Reshaping a nanobody against Arabidopsis thioredoxin H4

The target was thioredoxin H4 from Arabidopsis thaliana: MAAEEGQVIGCHTNDVWTVQLDKAKESNKLIVIDFTASWCPPCRMIAPIFNDLAKKFMSSAIFFKVDVDELQSVAKEFGVEAMPTFVFIKAGEVVDKLVGANKEDLQAKIVKHTGVTTA

The starting binder was a nanobody of 121 residues: EVQLVESGGRLVRTGGSLRLSCAASGRISITDWTGWFRQAPGKEREVVAAISYSGGDTWHADFVKGRFTISRDNAKNTVYLQMNSLKPEDTAVYYCAALRLNPDNSFRPYWGQGTQVTVSS

Folding the sequences together gives this model.
Amino acid sequence: MAAEEGQVIGCHTNDVWTVQLDKAKESNKLIVIDFTASWCPPCRMIAPIFNDLAKKFMSSAIFFKVDVDELQSVAKEFGVEAMPTFVFIKAGEVVDKLVGANKEDLQAKIVKHTGVTTA
Amino acid sequence: EVQLVESGGRLVRTGGSLRLSCAASGRISITDWTGWFRQAPGKEREVVAAISYSGGDTWHADFVKGRFTISRDNAKNTVYLQMNSLKPEDTAVYYCAALRLNPDNSFRPYWGQGTQVTVSS
């Protein structure tokens, strides 16, 4: 299995990305994409928190990780100019964006777009 | 404002070695990283290596590990890329970038002008 519910989906090729994104759009859940880079210290700091959020919101949101150095055209498509950047998609459209490693804002935006509180 | 000037790119033969330099001037932050990127003809720009301001933390792409080494000399505000065992596939314009830590805890690249490396068979 490529991914389990509650896990962050890592996409390493454009073909896998396209398939996984299209599948996630069919779910009608919030899609949260972490645009990251392996050399990026704030990206490394927030990654465990992103993983925890994927578990907490697994029934209402689907979480992706895209390395901007592996999938440069995808990062360009979403206008990602800094890392980390989190993009929020609902009903097939970008509804929000968070630039930078701010864990409180990340969770707040997930709550905003799902209406689900996990306190 | 930081300015970056790359130098050292030239034609070398397969198996050869080359050292690139990235001289920084202007305001330099201790939280910044410096990176080397490259862009081959018809390809997207890709990261090669990155180094912290202190020089104590480095990162190298898998496709160059064992062959390329990033280092820095803070007395000269200069970052180096030592390139060994060069292959024709390493032919590219090599860019130095300031990887600036912004107040929002993001890194944004600020590019130099580039230096051409050509590896002949």
């Amino acid at each position: 299995m490529a991914a389990e519910e509650g896990q962050v989906i890592g996409c390493h090729t454009n073909d896998v990305w396209t398939v996984q994104l299209d599948k996630a759009k069919e779910s009608n859940k919030l899609i949260v994409i972490d645009f990251t880079a392996s050399w990026c210290p704030p990206c490394r700091m927030i990654a465990p928190i992103f993983n925890d959020l994927a578990k907490k919101f697994m029934s209402s949101a689907i979480f992706f990780k895209v390395d901007v150095d592996e999938l440069q055209s995808v990062a360009k498509e979403f206008g990602v100019e800094a890392m980390p950047t989190f993009v929020f998609i609902k009903a097939g459209e970008v509804v929000d964006k968070l630039v930078g490693a701010n864990k409180e804002d990340l969770q707040a935006k997930i709550v905003k777009h799902t209406g689900v509180t996990t306190a | 404002e930081v300015q970056l000037v790359e130098s050292g790119g030239r034609l070398v033969r397969t198996g050869g070695s080359l050292r690139l330099s990235c001289a920084a001037s202007g305001r330099i932050s201790i939280t910044d990283w410096t990176g080397w990127f490259r862009q081959a003809p018809g390809k997207e720009r890709e990261v090669v290596a990155a180094i912290s301001y202190s020089g104590g933390d480095t990162w190298h792409a898998d496709f160059v590990k064992g062959r390329f080494t990033i280092s820095r000399d803070n007395a000269k505000n200069t970052v180096y890329l030592q390139m060994n065992s060069l292959k024709p596939e390493d032919t590219a314009v090599y860019y130095c970038a300031a990887l600036r830590l912004n107040p929002d805890n993001s890194f944004r690249p600020y590019w130099g002008q580039g230096t051409q490396v050509t590896v002949s068979s």

The site lay around the target's W39, C40, P41 and P42, where a loop runs into a helix. Nearby were the loop from E81 to P84, the stretch from V99 to A101, and a polar patch at D69, E70 and Q72. Numbering is sequential along each chain and follows no antibody scheme. Every structure and outcome here was computed, with nothing measured in a lab.

The first design combined W33Y in the binder's CDR1 loop with F107Y and R108K in CDR3, and was predicted to be better able to bind the target. The starting nanobody could not be placed reliably, but this one could. Y33 rested against the target's P41, K108 formed a salt bridge with its E81, and Y107 lay against its W39, P41 and P42 while making a backbone-to-backbone hydrogen bond with M83. Aromatic rings generally pack well on prolines, though no single replacement could be credited. This became the working design.

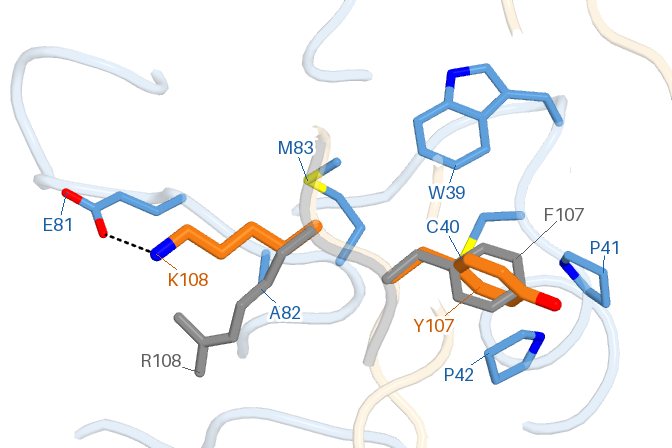
F107Y and R108K near target W39, P41, P42, E81 and M83, with old side chains in gray, new ones in orange and target residues in blue. In every panel, a dashed line is a polar contact in that particular model; the text goes by what most predictions agree on, which may be fewer bonds.

Next came A50Y and D57A in CDR2 with Y107W, which in the model appeared to leave the binder better at binding. W107 kept the contacts with target P41, P42 and M83, and touched C40 in place of W39. Neither CDR2 position held a lasting contact: position 50 lost a faint touch on target W39, and position 57 lost a salt bridge with target R44. Y33 also left P41, while in the framework F37 met target W39 and Q39 took over from E44 and R45 at target Q72. The gain may have come from the larger ring or from this wider resettling. All three replacements were carried forward.

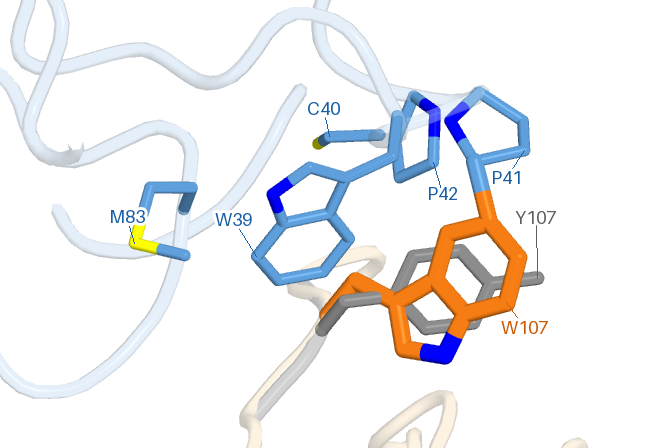
Y107W beside target W39, C40, P41, P42 and M83.

L101Y, S106M and K108R, all in CDR3, were flagged for a large predicted loss of affinity. L101 had grazed target P42, S106 had brushed A82 to P84, V99 and G100, and K108 had paired with E81. Afterwards the binder had no reliable placement. Arginine preserves the positive charge, so crowding by methionine at 106 was one plausible cause among several. The working design stood.

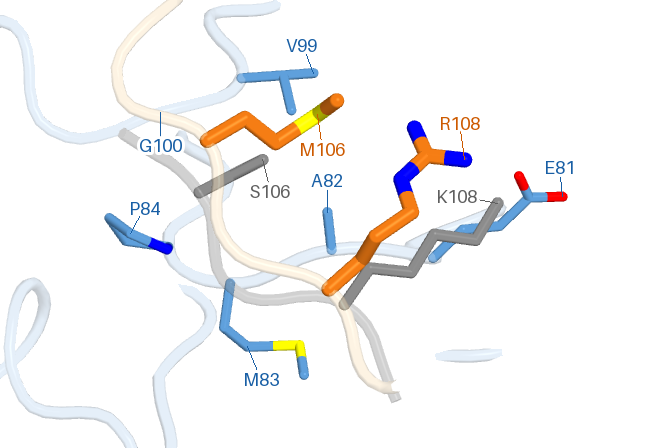
S106M and K108R with target E81 to P84, V99 and G100.

N105M, W107Y and P109L together were expected to leave the binder holding on far less tightly. N105 had made a backbone hydrogen bond with target A101, W107 had covered the target's proline pair, and P109 had sat against its W39 and M83. The variant's position was too uncertain to show which contact gave way, and it was dropped.

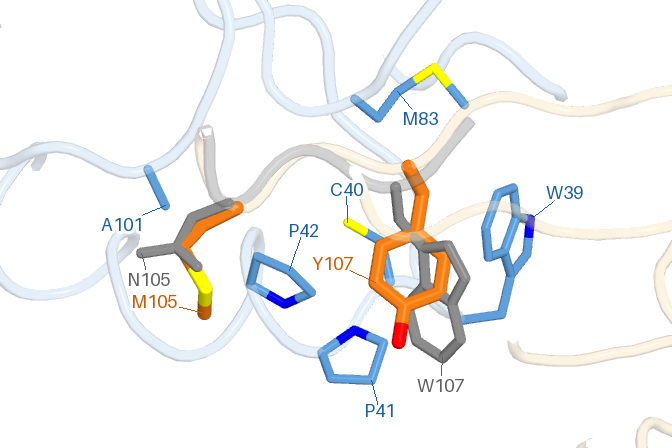
W107Y and N105M with target W39 to P42, M83 and A101.

Introduced alone, P109W was a major setback for predicted binding. Proline had fitted against target W39 and M83, whereas tryptophan left no dependable binding arrangement. Proline is compact and restricts the backbone, so the replacement may have both overfilled the space and changed the loop's shape. P109 stayed.

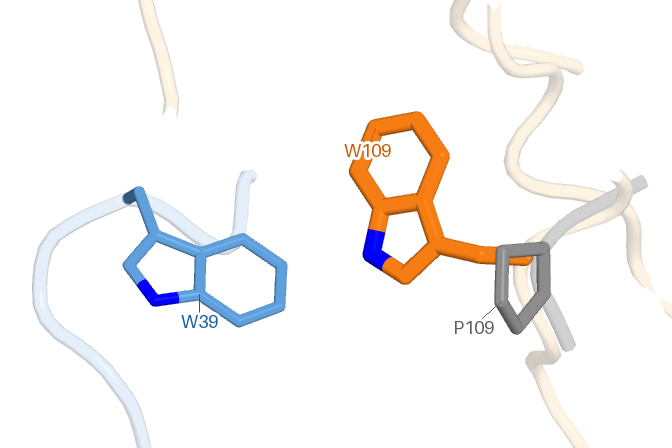
P109W near target W39, with the old binder laid onto the new pose.

The L99W, N105L and S106I variant was predicted to be far less able to bind. The binder's L99 had leaned on target W39, N105 had bonded to A101, and S106 had lightly touched the loop around M83. All three CDR3 replacements added hydrophobic bulk, perhaps more than the site could accommodate, but there was no trustworthy complex in which to check. None was kept.

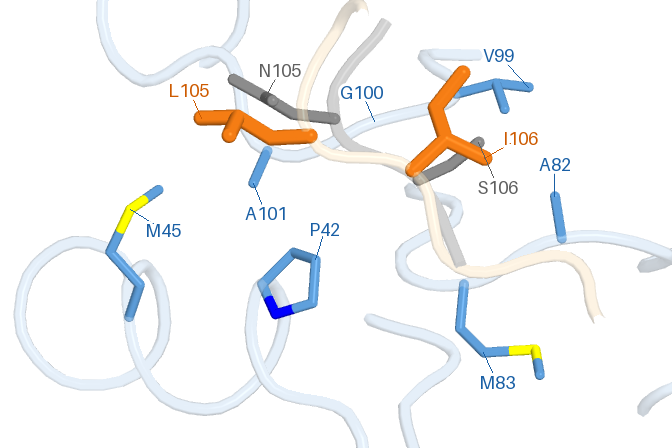
N105L and S106I among target P42, M45, A82, M83 and V99 to A101.

In the model, S106L with W107L appeared to make the binder much worse at binding. The pair put a larger side chain where serine had skimmed the target and removed the ring that covered target C40, P41 and P42. Either change could explain why the binder no longer settled convincingly, and the working design was unchanged.

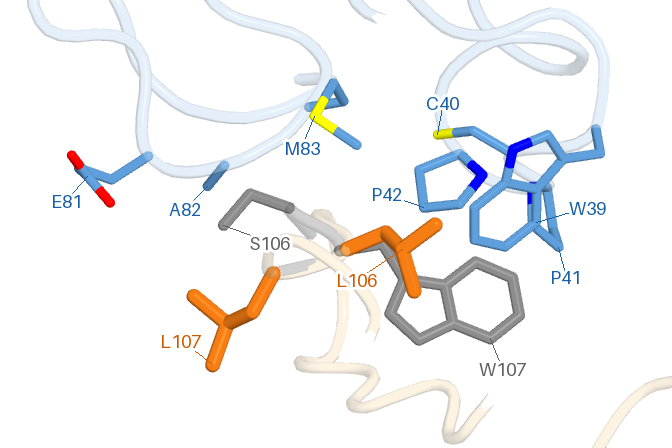
W107L and S106L with target W39 to P42 and E81 to M83.

A57D, D104S and W107F drew a flag for a steep fall in computed affinity. A57 had made no lasting contact, D104 in CDR3 had rested on target V99, and W107 had lain over the target's prolines. With the new complex uncertain, the two CDR3 replacements were the likelier suspects only because they altered existing contacts. The design was set aside.

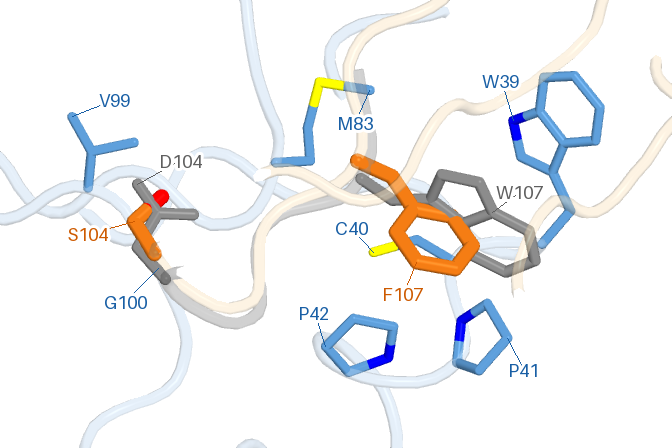
W107F and D104S with target W39 to P42, M83, V99 and G100.

A57D and W107F, without the replacement at 104, were expected to leave the binder attached less tightly than the working design. F107 retained the contacts with target P41 and P42 and the backbone bond to M83, trading C40 for W39. D57 did not recover its salt bridge with target R44, and the framework's Q39 lost its bond to target Q72. The pair was not kept, but its milder loss suggested that D104S had done additional harm in the previous design.

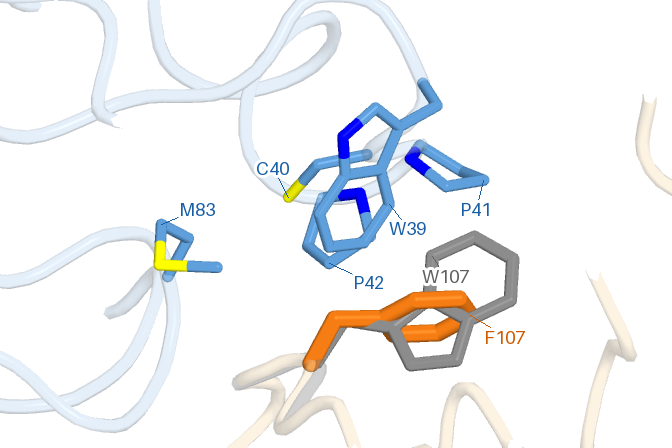
W107F beside target W39, C40, P41, P42 and M83.

Introduced together, D104M and K108F were a severe setback for modelled binding. D104 had touched target V99, while K108 had lain along E81 and A82. Phenylalanine cannot replace lysine's salt bridge with E81, which offered a reasonable explanation, although the variant could not be positioned with confidence and D104M may have contributed. Both were discarded.

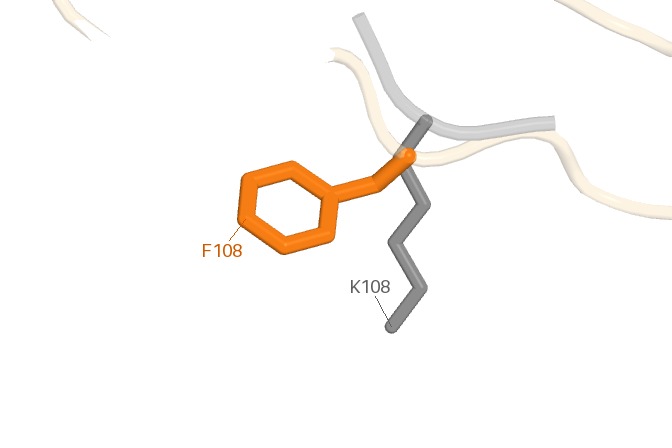
K108F, with the old binder laid onto the new pose and no target residue close enough to draw.

The N105M and P109N variant was predicted to be much less able to bind. The earlier contacts, N105 with target A101 and P109 with target W39 and M83, gave way to an unresolved placement. Asparagine is polar and more flexible than proline, and seemed a poor match for that nonpolar surface. The working design again stood.

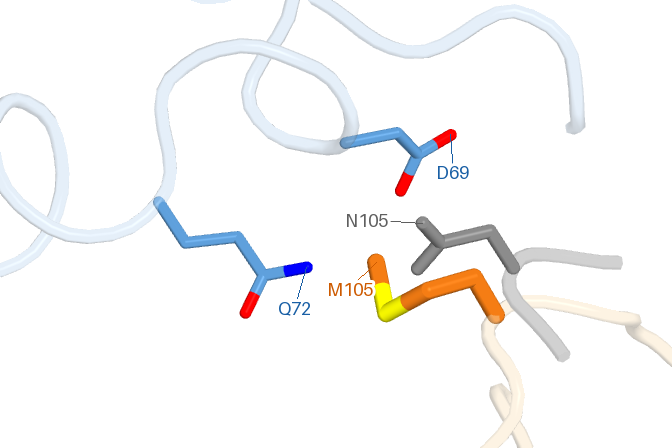
N105M with target D69 and Q72, the old binder laid onto the new pose.

On its own, S106I appeared in the model to leave the binder far worse at binding. Serine had made only glancing contact with target A82, M83, P84, V99 and G100, yet isoleucine cost the binder any clear placement and was rejected. Light contact on several sides can mean a narrow space. That reading also fitted the losses in designs carrying methionine or leucine here.

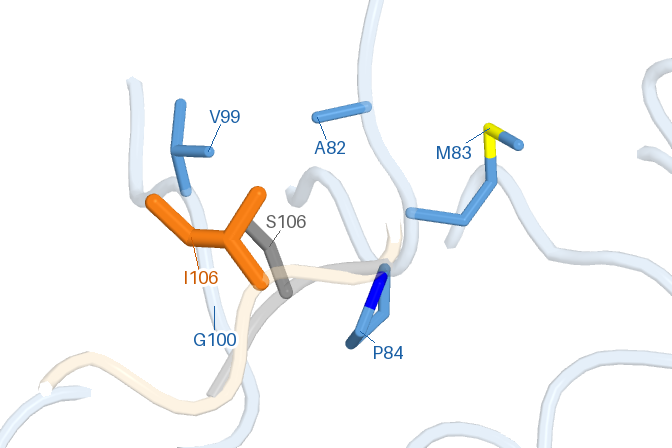
S106I among target A82, M83, P84, V99 and G100.

N105M alone registered as making little or no difference to predicted affinity. Methionine touched target A101 and made the same backbone hydrogen bond as asparagine, an interaction that needs no particular side chain. It was not adopted, but it pointed to P109N as the damaging half of the earlier pair, and shifted suspicion toward W107Y or P109L in the earlier triple.

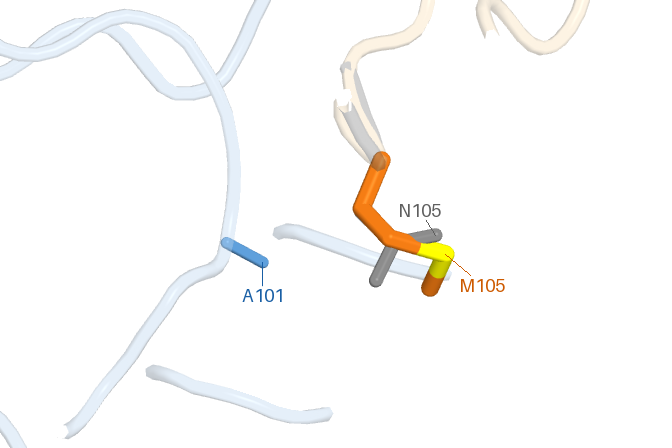
N105M beside target A101.

D104N was expected to leave the binder gripping the target more tightly. Asparagine kept the contact with target V99 and added a hydrogen bond to its backbone, while the binder's N105 gained a contact with target P42. An amide can donate a hydrogen bond where a charged aspartate cannot, which plausibly explained the gain. N104 entered the working design.

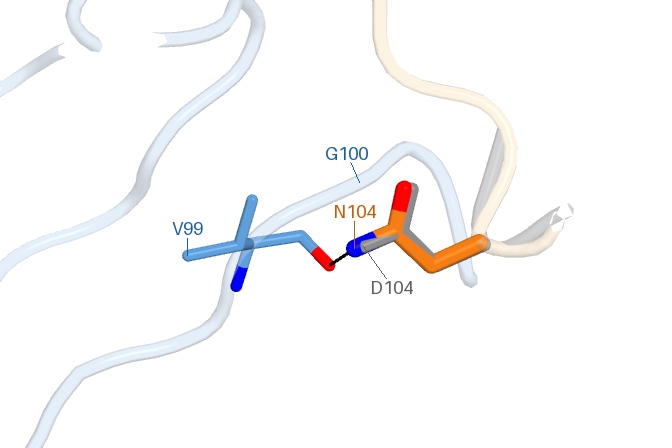
D104N beside target V99 and G100.

Introduced into that binder, N104Y and W107Y were a large improvement for predicted binding. Position 104 gave up its interactions with target V99 for a backbone-to-backbone hydrogen bond with A101. Y107 touched target W39 in place of C40, keeping P41, P42 and the bond to M83. The loop may have seated better, but the contacts did not fully explain the size of the gain or separate the two replacements. Both were kept.

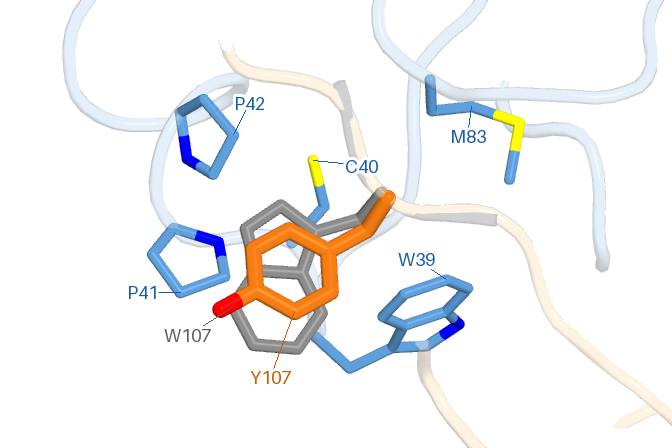
W107Y beside target W39, C40, P41, P42 and M83.

That design was the best overall, with a confidently modelled interface and far better predicted binding than the start. It differed from the starting nanobody by W33Y, A50Y, D57A, D104Y, F107Y and R108K: EVQLVESGGRLVRTGGSLRLSCAASGRISITDYTGWFRQAPGKEREVVAYISYSGGATWHADFVKGRFTISRDNAKNTVYLQMNSLKPEDTAVYYCAALRLNPYNSYKPYWGQGTQVTVSS

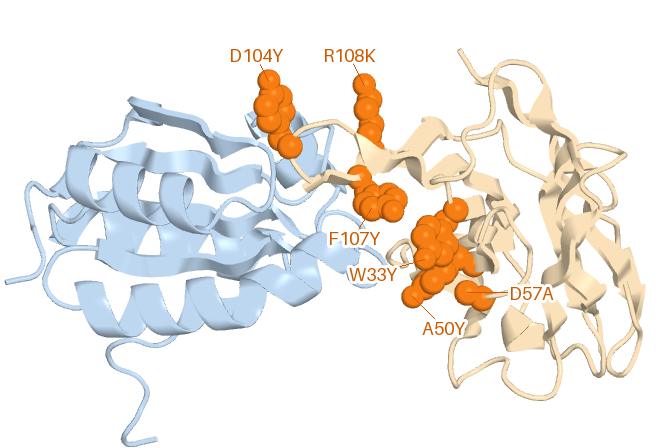
The whole final complex, with the target in pale blue, the binder in pale orange and side chains that differ from the start as orange spheres.

Against this target, the predictions favored a CDR3 held by backbone hydrogen bonds, from binder positions 104 and 105 to target A101 and from 107 to target M83. They favored an aromatic ring at 107 over the target's P41 and P42, lysine at 108 beside its E81, and proline at 109 against its W39 and M83. Tyrosines at both 104 and 107 made the best combination, asparagine beat aspartate at 104, and 105 accepted either asparagine or methionine. In the best complex, the binder's F37, V47, Y50 and L99 completed a hydrophobic surround for target W39, while framework R45 met target D69 and Q72, though none of these was tested alone.

The predictions argued most clearly against putting a bulky side chain in place of the binder's S106 or replacing its P109. Serine at 104 also looked harmful, and designs that lost the ring at 107 or the charge at 108 fared badly, although those changes always came with others. What they favored was a closely fitted loop that kept a small residue at 106 and a rigid one at 109, on either side of its aromatic ring and positive charge.